Side-chain substitutions in a minibinder against an archaeal ZPR1-type protein

The starting design is a 63-residue minibinder that sits against an archaeal zinc finger ZPR1-type domain-containing protein, pairing its first and fifth strands with separate strands of the target.

Starting design: RIYLALDYDPITGRIRSMTLVIDGRPVEVRDLEEALEVLRSGEFRRRDEIIILDEFGDFERIR

Target: MIPCPSCGRELRAVVSTYDVPFFGKVLLTSISCECGFRHADSVVLGEKDPVRYIIKINRENLFTKVIRSTSGTIRIPEIGVAIEPGPASQAFITNLEGVLDRVEGVVRTAMRWNSDDEEKVRRCEWILERIRNTIDGDEELTLILEDPFGNSLIVSDEAFKEIMSKEEAQRLKTGMTIIDITGMSEEELEDLV

Here is the predicted structure of the unmutated complex.
């Protein structure tokens, strides 16, 4: 029995496997509670080296499968965008188009939140245009997926895979400790850190 | 709701980065002292970089 961290009820767990020819077996875990708590992660069985995948994104390969674990960082350097592990990170399976769709949604949020800053709005609009042009086949972008625990992968013979140096892997976020500090005094905060 | 998100260096165990999340909006801070200054004043230093805490629990960064 595993108690829900949000409400204390029993969590429901589902474990499944996804076999990737020549790459190995990926274990997908999902934990959920009736209260709405959810957590998902992926684990690549076997090889555990810090890994980097590099692939071009274009109209012809938008359906390429991407498996990003809770320790995976995705970067698209041409447009200056990254998805980094956050305080409640979830593993996801998607494709290259799905990654672009997720980025598009966040860029639109960023544009709304920074609507009083014309330079940031122009930057966001430019990013949205680049994403649209890539999906439409007029441009190409680069996706870089990095995972210091080796639990992420791109399922493609077109992707370049390499082992990250220890120094590079050590600089990546692998998960965060989150502390609710609402209403805490300065003395209480100083004691936490 | 105010959260403090801490990223630790896996080798040294020291805090490597600190992010204050105020009503869902992340504010990166250098240390606890800057975090306290933000909490006291309600003002943030302007950054060229945009950081969003997305609905899936990740930080998304636009440079």
């Amino acid at each position: 029995m595993i108690p829900c961290p949000s409400c204390g009820r029993e969590l429901r767990a589902v474990v499944s496997t996804y076999d990737v020819p020549f790459f190995g077996k990926v274990l997908l875990t999902s934990i959920s509670c009736e209260c709405g708590f959810r957590h998902a992660d992926s684990v690549v069985l076997g090889e555990k080296d810090p890994v980097r995948y590099i692939i071009k994104i274009n109209r012809e390969n938008l359906f390429t499968k991407v498996i990003r674990s809770t320790s995976g960082t995705i970067r698209i350097p041409e447009i200056g965008v990254a998805i980094e592990p956050g305080p409640a990170s979830q593993a996801f399976i998607t494709n290259l188009e799905g990654v672009l769709d997720r980025v598009e949604g966040v860029v639109r949020t960023a544009m709304r939140w920074n609507s009083d800053d014309e330079e940031k709005v122009r930057r966001c609009e430019w990013i949205l245009e680049r994403i649209r042009n890539t999906i439409d086949g007029d441009e190409e972008l680069t996706l870089i997926l990095e995972d210091p625990f080796g639990n992420s992968l791109i399922v493609s013979d077109e992707a370049f895979k390499e082992i990250m140096s220890k120094e590079e892997a050590q600089r990546l976020k692998t998960g965060m400790t989150i502390i609710d500090i609402t209403g805490m005094s300065e003395e209480e905060l100083e004691d936490l850190v | 709701r105010i959260y403090l998100a801490l990223d630790y260096d896996p080798i040294t165990g020291r805090i490597r980065s600190m992010t204050l999340v105020i009503d869902g909006r992340p504010v990166e801070v250098r240390d606890l002292e800057e975090a306290l200054e933000v909490l006291r004043s309600g003002e943030f230093r302007r950054r060229d970089e945009i950081i969003i805490l997305d609905e899936f629990g990740d930080f998304e960064r636009i440079r």

The binder's first strand runs along target T177 to T182, and its fifth along target G80 to S89. Its fourth strand lies against the target helix bearing R102 and V106, while its own helix meets the target near E186. All structures and changes in binding described here are computational predictions, not measurements. Each trial mutates the working design, the best binder so far, and mutated positions always belong to the binder.

Trial 1 changes Y to L at position 3, which rests on target I178 and D180, and E to W at position 60, which touches target I83 and V106 and forms a salt bridge with R102. Carrying these mutations, the binder is predicted to bind worse than the starting design. L3 keeps the same partners, and W60 additionally reaches target V81 and V103. However, binder positions 54 and 60 both lose their salt bridges to target R102, which may outweigh the added packing.

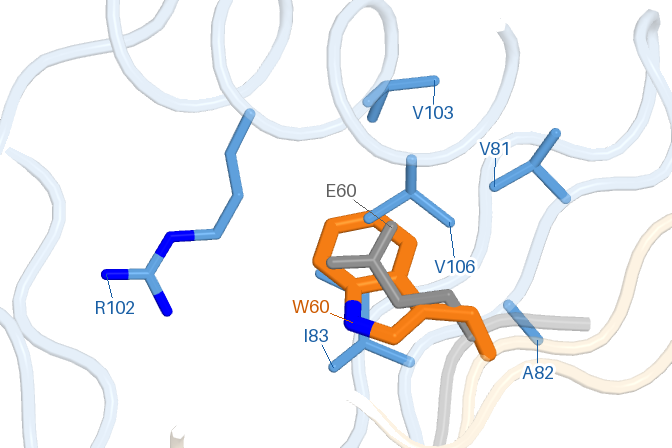
E to W at position 60 beside target V81, I83, R102 and V106, with the old side chain gray, the new one orange and target residues blue. The close-ups each come from a single predicted structure, whose polar contacts are dashed; some don't hold up in repeat predictions, and the text doesn't count them.

Trial 2 changes F to H at position 56, which lies against target R102, and D to F at position 58, which pairs with target R68 and R102 and hydrogen-bonds to G86 and S89. The mutations greatly weaken predicted binding. No reliable pose emerges, plausibly because phenylalanine cannot sustain the aspartate's polar network, although the histidine may contribute.

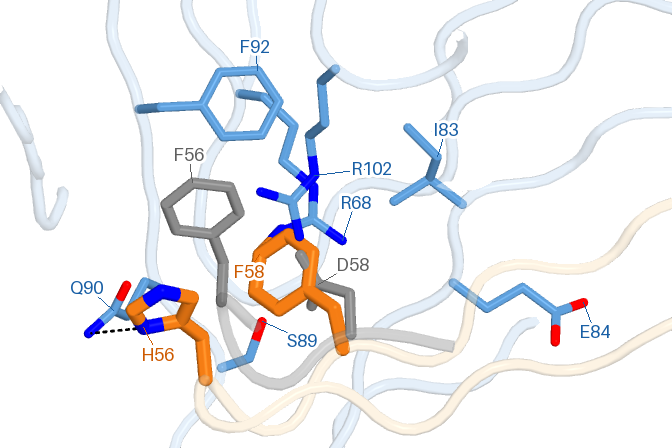
D to F at position 58 and F to H at position 56, with target R68, S89 and R102.

Trial 3 changes R to V at position 61 and R to D at position 63. Their backbones pair with target A82 and G80 respectively, and R61 also forms a salt bridge with target E84. In their presence, modelled binding appears sharply diminished. The binder's placement becomes uncertain, perhaps reflecting the lost bridge or the more negative end of the chain.

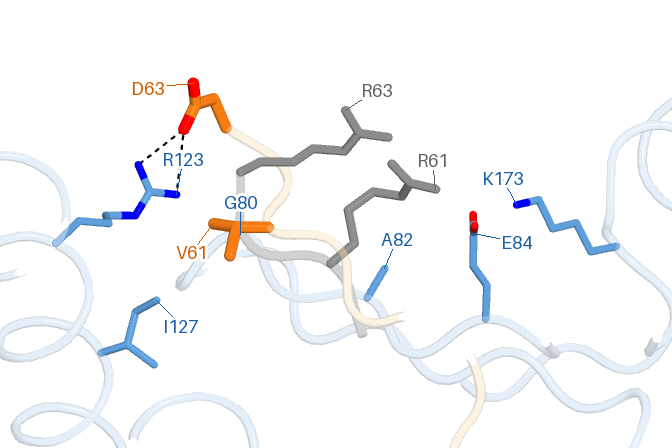
R to V at position 61 and R to D at position 63, with target G80, A82, E84 and R123.

Trial 4 changes D to Y at position 58, the partner of target R68 and R102, and R to M at position 61, the partner of target E84. With this pair, the binder is expected to bind far worse than the working design. It has no dependable pose, and the removal of salt bridges at both positions is a likely cause.

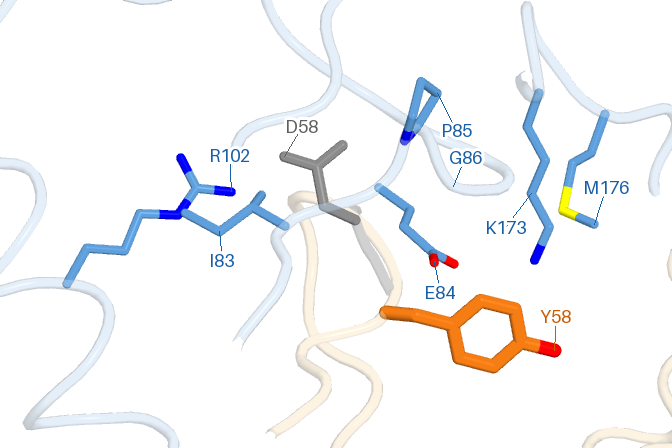
D to Y at position 58, with the variant laid onto the earlier design's pose near target I83, E84, G86 and R102.

Trial 5 changes R to H at position 1, which forms a salt bridge with target D180, and E to I at position 28, which only grazes target K173. Together they severely weaken computed binding. The binder cannot be placed with confidence. Histidine, being mostly neutral, is probably a poor partner for aspartate, but these few contacts hardly explain so large a loss.

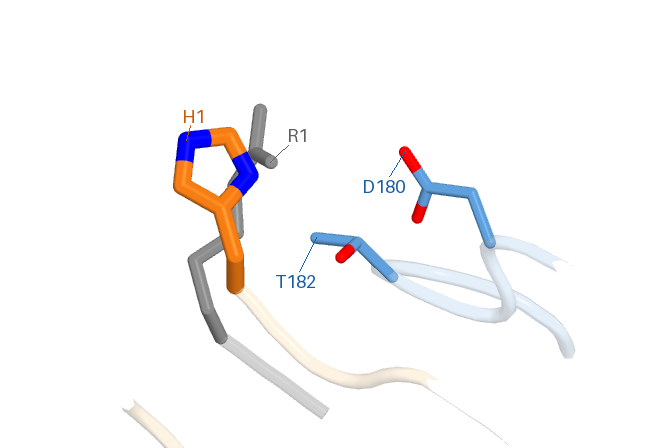
R to H at position 1, with target D180 and T182.

Trial 6 changes D to Y at position 7, beside target K173 and M176, and I to F at position 62, against target V107. With both present, predicted binding appears greatly diminished. No convincing arrangement is found, and either aromatic ring may be too bulky for its site.

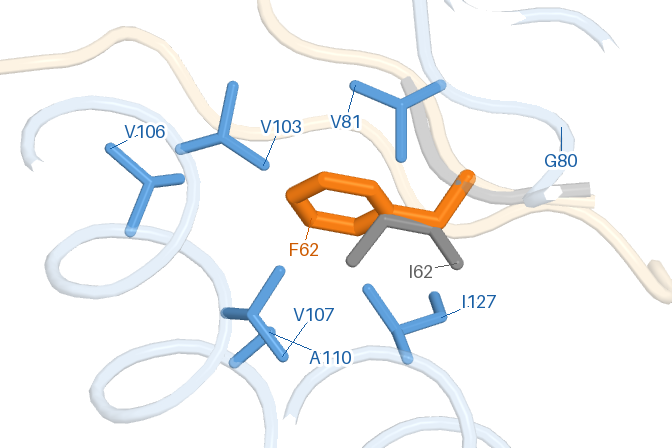
I to F at position 62, with target V81, V106, V107 and I127.

Trial 7 changes G to W at position 57, whose backbone bonds to target A88 and S89, and R to D at position 63, whose backbone bonds to target G80. Carrying both, the binder is predicted to bind much like the working design, which stays unchanged. W57 trades its backbone bonds for packing against target P87, A88 and I178, possibly an even exchange. D63 keeps its bond and adds one to target R123. Its tolerance here points toward position 61 as the problem in trial 3, without proving it.

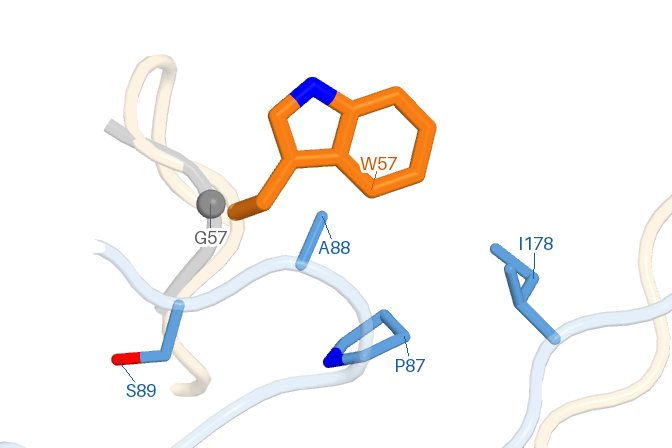
G to W at position 57, with target P87, A88, S89 and I178.

Trial 8 changes R to Q at position 16, which hydrogen-bonds to the backbone of target Q170 and L172, and E to W at position 60, a charged partner of target R102. The pair weakens modelled binding. The shorter Q16 makes no lasting contact, and binder R1 loses its bridge to target D180. W60 again exchanges a salt bridge for wider packing, which seems insufficient to repay the polar losses.

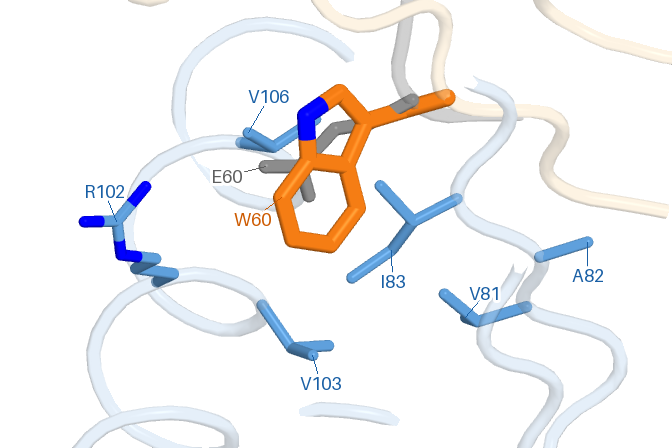
E to W at position 60, with target V81, R102, V103 and V106.

Trial 9 changes G to N at position 57, bonded to target A88 and S89, and E to I at position 60, lying among target I83, R102 and V106. In their presence, computed binding appears much reduced. The pose is unresolved. Isoleucine, like tryptophan, cannot balance the arginine's charge, though asparagine may also disturb the strand.

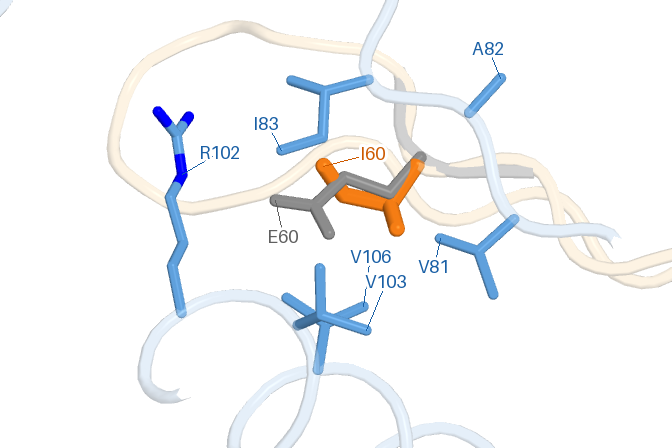
E to I at position 60, with target I83, R102 and V106.

Trial 10 changes R to N at position 45, a loop residue without a stable target contact, and F to Y at position 56, against target R102. With these mutations, the binder is predicted to bind better, and it becomes the working design. Y56 stays on the arginine, N45 brushes target N114 and K120, and binder D48 gains a salt bridge to target R123. Less positive charge near target K120 may help, as may a more polar ring beside the arginine, but the two effects are not separated.

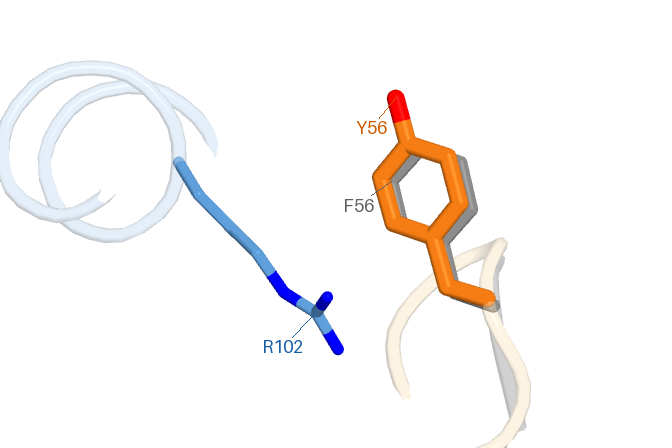
F to Y at position 56, with target R102.

Trial 11 changes Y to E at position 3, on target I178 and D180, and R to H at position 25, on target W113. These mutations weaken predicted binding. H25 keeps its partner, whereas E3 retains only target I178, perhaps because the neighbouring aspartate repels it. The bridge from binder D48 to target R123 also disappears.

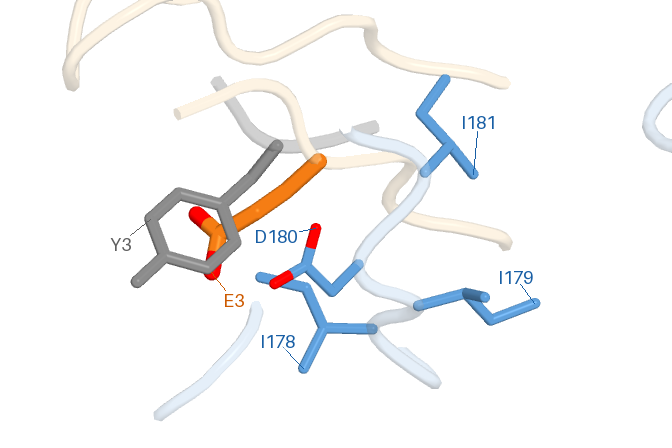
Y to E at position 3, with target I178 and D180.

Trial 12 changes I to T at position 2, which pairs with target I181 and T182, and D to K at position 48, which holds target R123 by a backbone hydrogen bond and a salt bridge. In their presence, modelled binding appears enhanced, and both join the working design. T2 preserves its contacts, while K48 keeps only the backbone bond, so that bridge seems dispensable. Binder Y3, L6 and Y8 gain packing against target P87, I179 and T177 respectively, although Y3 leaves target D180 and binder L32 leaves target L189 and E190. A better-seated first strand may explain the gain.

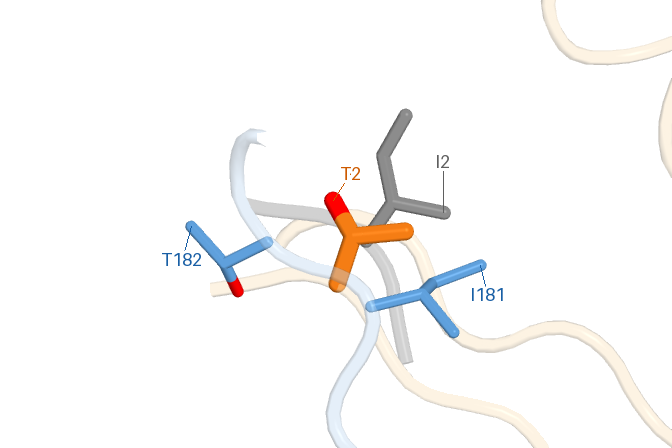
I to T at position 2, with target I181 and T182.

Trial 13 changes Y to L at position 3, now on target P87 and I178, and S to E at position 17, which scarcely reaches target K173. Carrying them, the binder is expected to bind worse than the working design. E17 forms a salt bridge with that lysine, but L3 exchanges target P87 for D180, and binder L6 and Y8 lose their new packing. Loosening the first strand may cost more than the bridge returns.

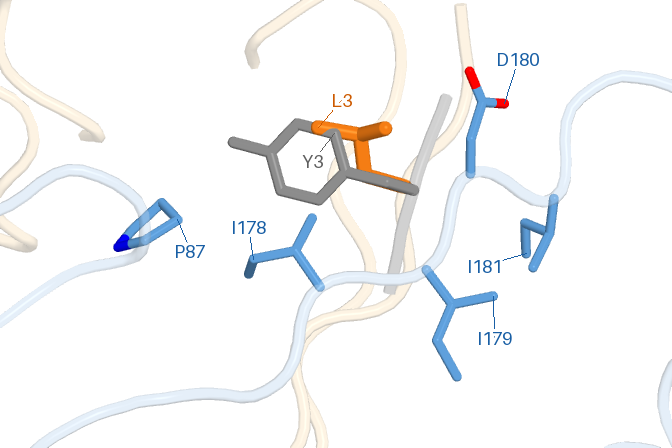
Y to L at position 3, with target P87, I178 and D180.

Trial 14 again changes Y to L at position 3, on target P87 and I178, now with G to N at position 57, bonded to target A88 and S89. This combination greatly weakens computed binding. The first strand loses the same packing, while N57 bonds instead to the backbone of target G86 and rests on A88. Disturbing both paired strands may explain the larger loss, with asparagine offering less compensating surface than tryptophan does in trial 7.

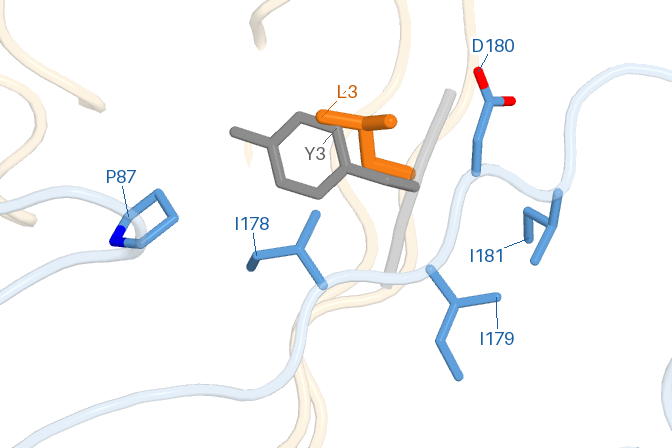
Y to L at position 3, with target P87 and I178 to I181.

Trial 15 changes A to K at position 5, in light contact with target M176 to I178, and I to F at position 11, against target Q170. With both present, predicted binding appears strongly diminished. No trustworthy pose results. A long, charged lysine may crowd the strand pairing, though the phenylalanine cannot be excluded.

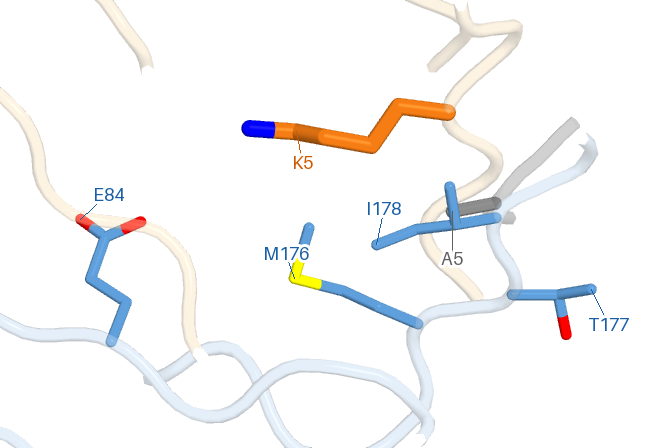
A to K at position 5, with target E84, M176, T177 and I178.

Trial 16 changes I to Y at position 50, against target K120, and R to I at position 61, bridged to target E84. So mutated, the binder is predicted to bind far worse than the working design. Its position is again uncertain. Every hydrophobic replacement tried for R61 accompanies a large loss, suggesting that its salt bridge matters, although each comes with a second mutation.

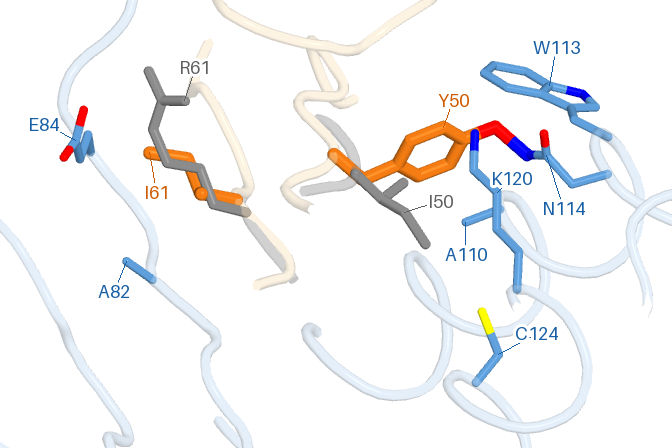
R to I at position 61 and I to Y at position 50, with target A82, E84, W113 and K120.

Trial 17 changes L to I at position 20, which skims target I181, and R to F at position 40, which forms salt bridges with target E186 and E190. The mutations weaken modelled binding. I20 has no persistent contact, and F40 lies against target E186 and L189. A neutral ring probably suits this acidic helix less well than arginine.

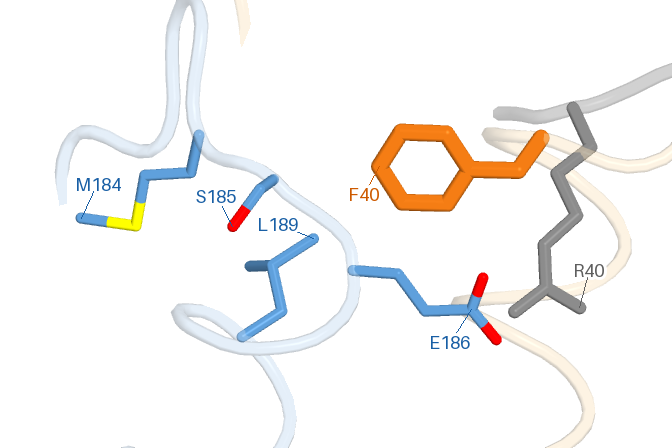
R to F at position 40, with the old binder laid onto the new pose near target E186 and L189.

Trial 18 changes S to A at position 17, marginally touching target K173, and F to Y at position 59, which pairs with target E84 and rests on G86, P87 and M176. In their presence, computed binding appears diminished. Both positions keep their contacts, which leaves the result largely unexplained. Binder Y3, I52 and R61 lose packing against target P87, T109 and E84 respectively, hinting at a small shift in fit.

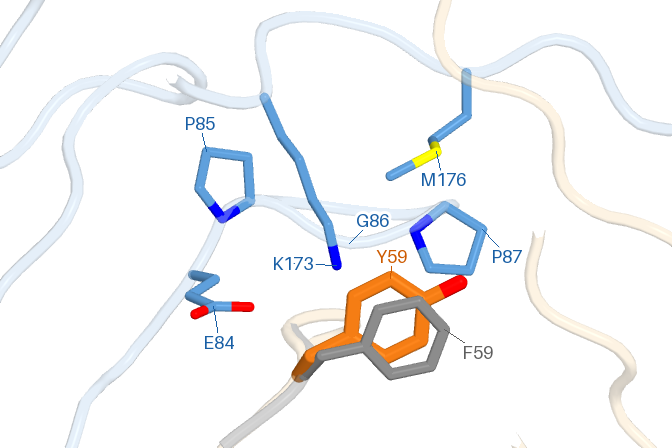
F to Y at position 59, with target E84, G86, P87 and M176.

The best design overall comes from trial 12 and carries I to T at position 2, R to N at position 45, D to K at position 48 and F to Y at position 56. It is predicted to bind far better than the starting design, with a confidently modelled interface.

Final design: RTYLALDYDPITGRIRSMTLVIDGRPVEVRDLEEALEVLRSGEFNRRKEIIILDEYGDFERIR

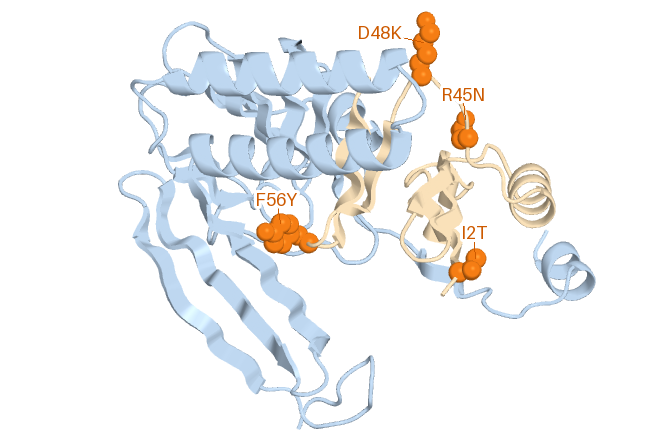
The final complex, with the target pale blue, the binder pale orange and the side chains that differ from the start as orange spheres.

The predictions favor a binder that pairs with both target strands and complements the nearby charges, although paired mutations make each positional preference an inference. Binder D54, D58 and E60 supply acidic groups for target R102, with D58 also reaching target R68 and Y56 resting on target R102. Arginines at binder positions 1, 40 and 61 meet target D180, the E186 and E190 pair, and E84 respectively. Along the first strand, the favored pattern is threonine at position 2, tyrosine at 3 and a small residue at 5. Binder I50, I52, F59 and I62 provide hydrophobic packing, and N45 and K48 suit the loop near target K120 and R123.

The predictions disfavor trading those paired charges for hydrophobic bulk, replacing binder Y3 with leucine or glutamate, and placing asparagine at position 57, where glycine serves and tryptophan appears tolerated. Extra packing or a peripheral salt bridge is not expected to help when it comes at the expense of the paired strands or the charges around them.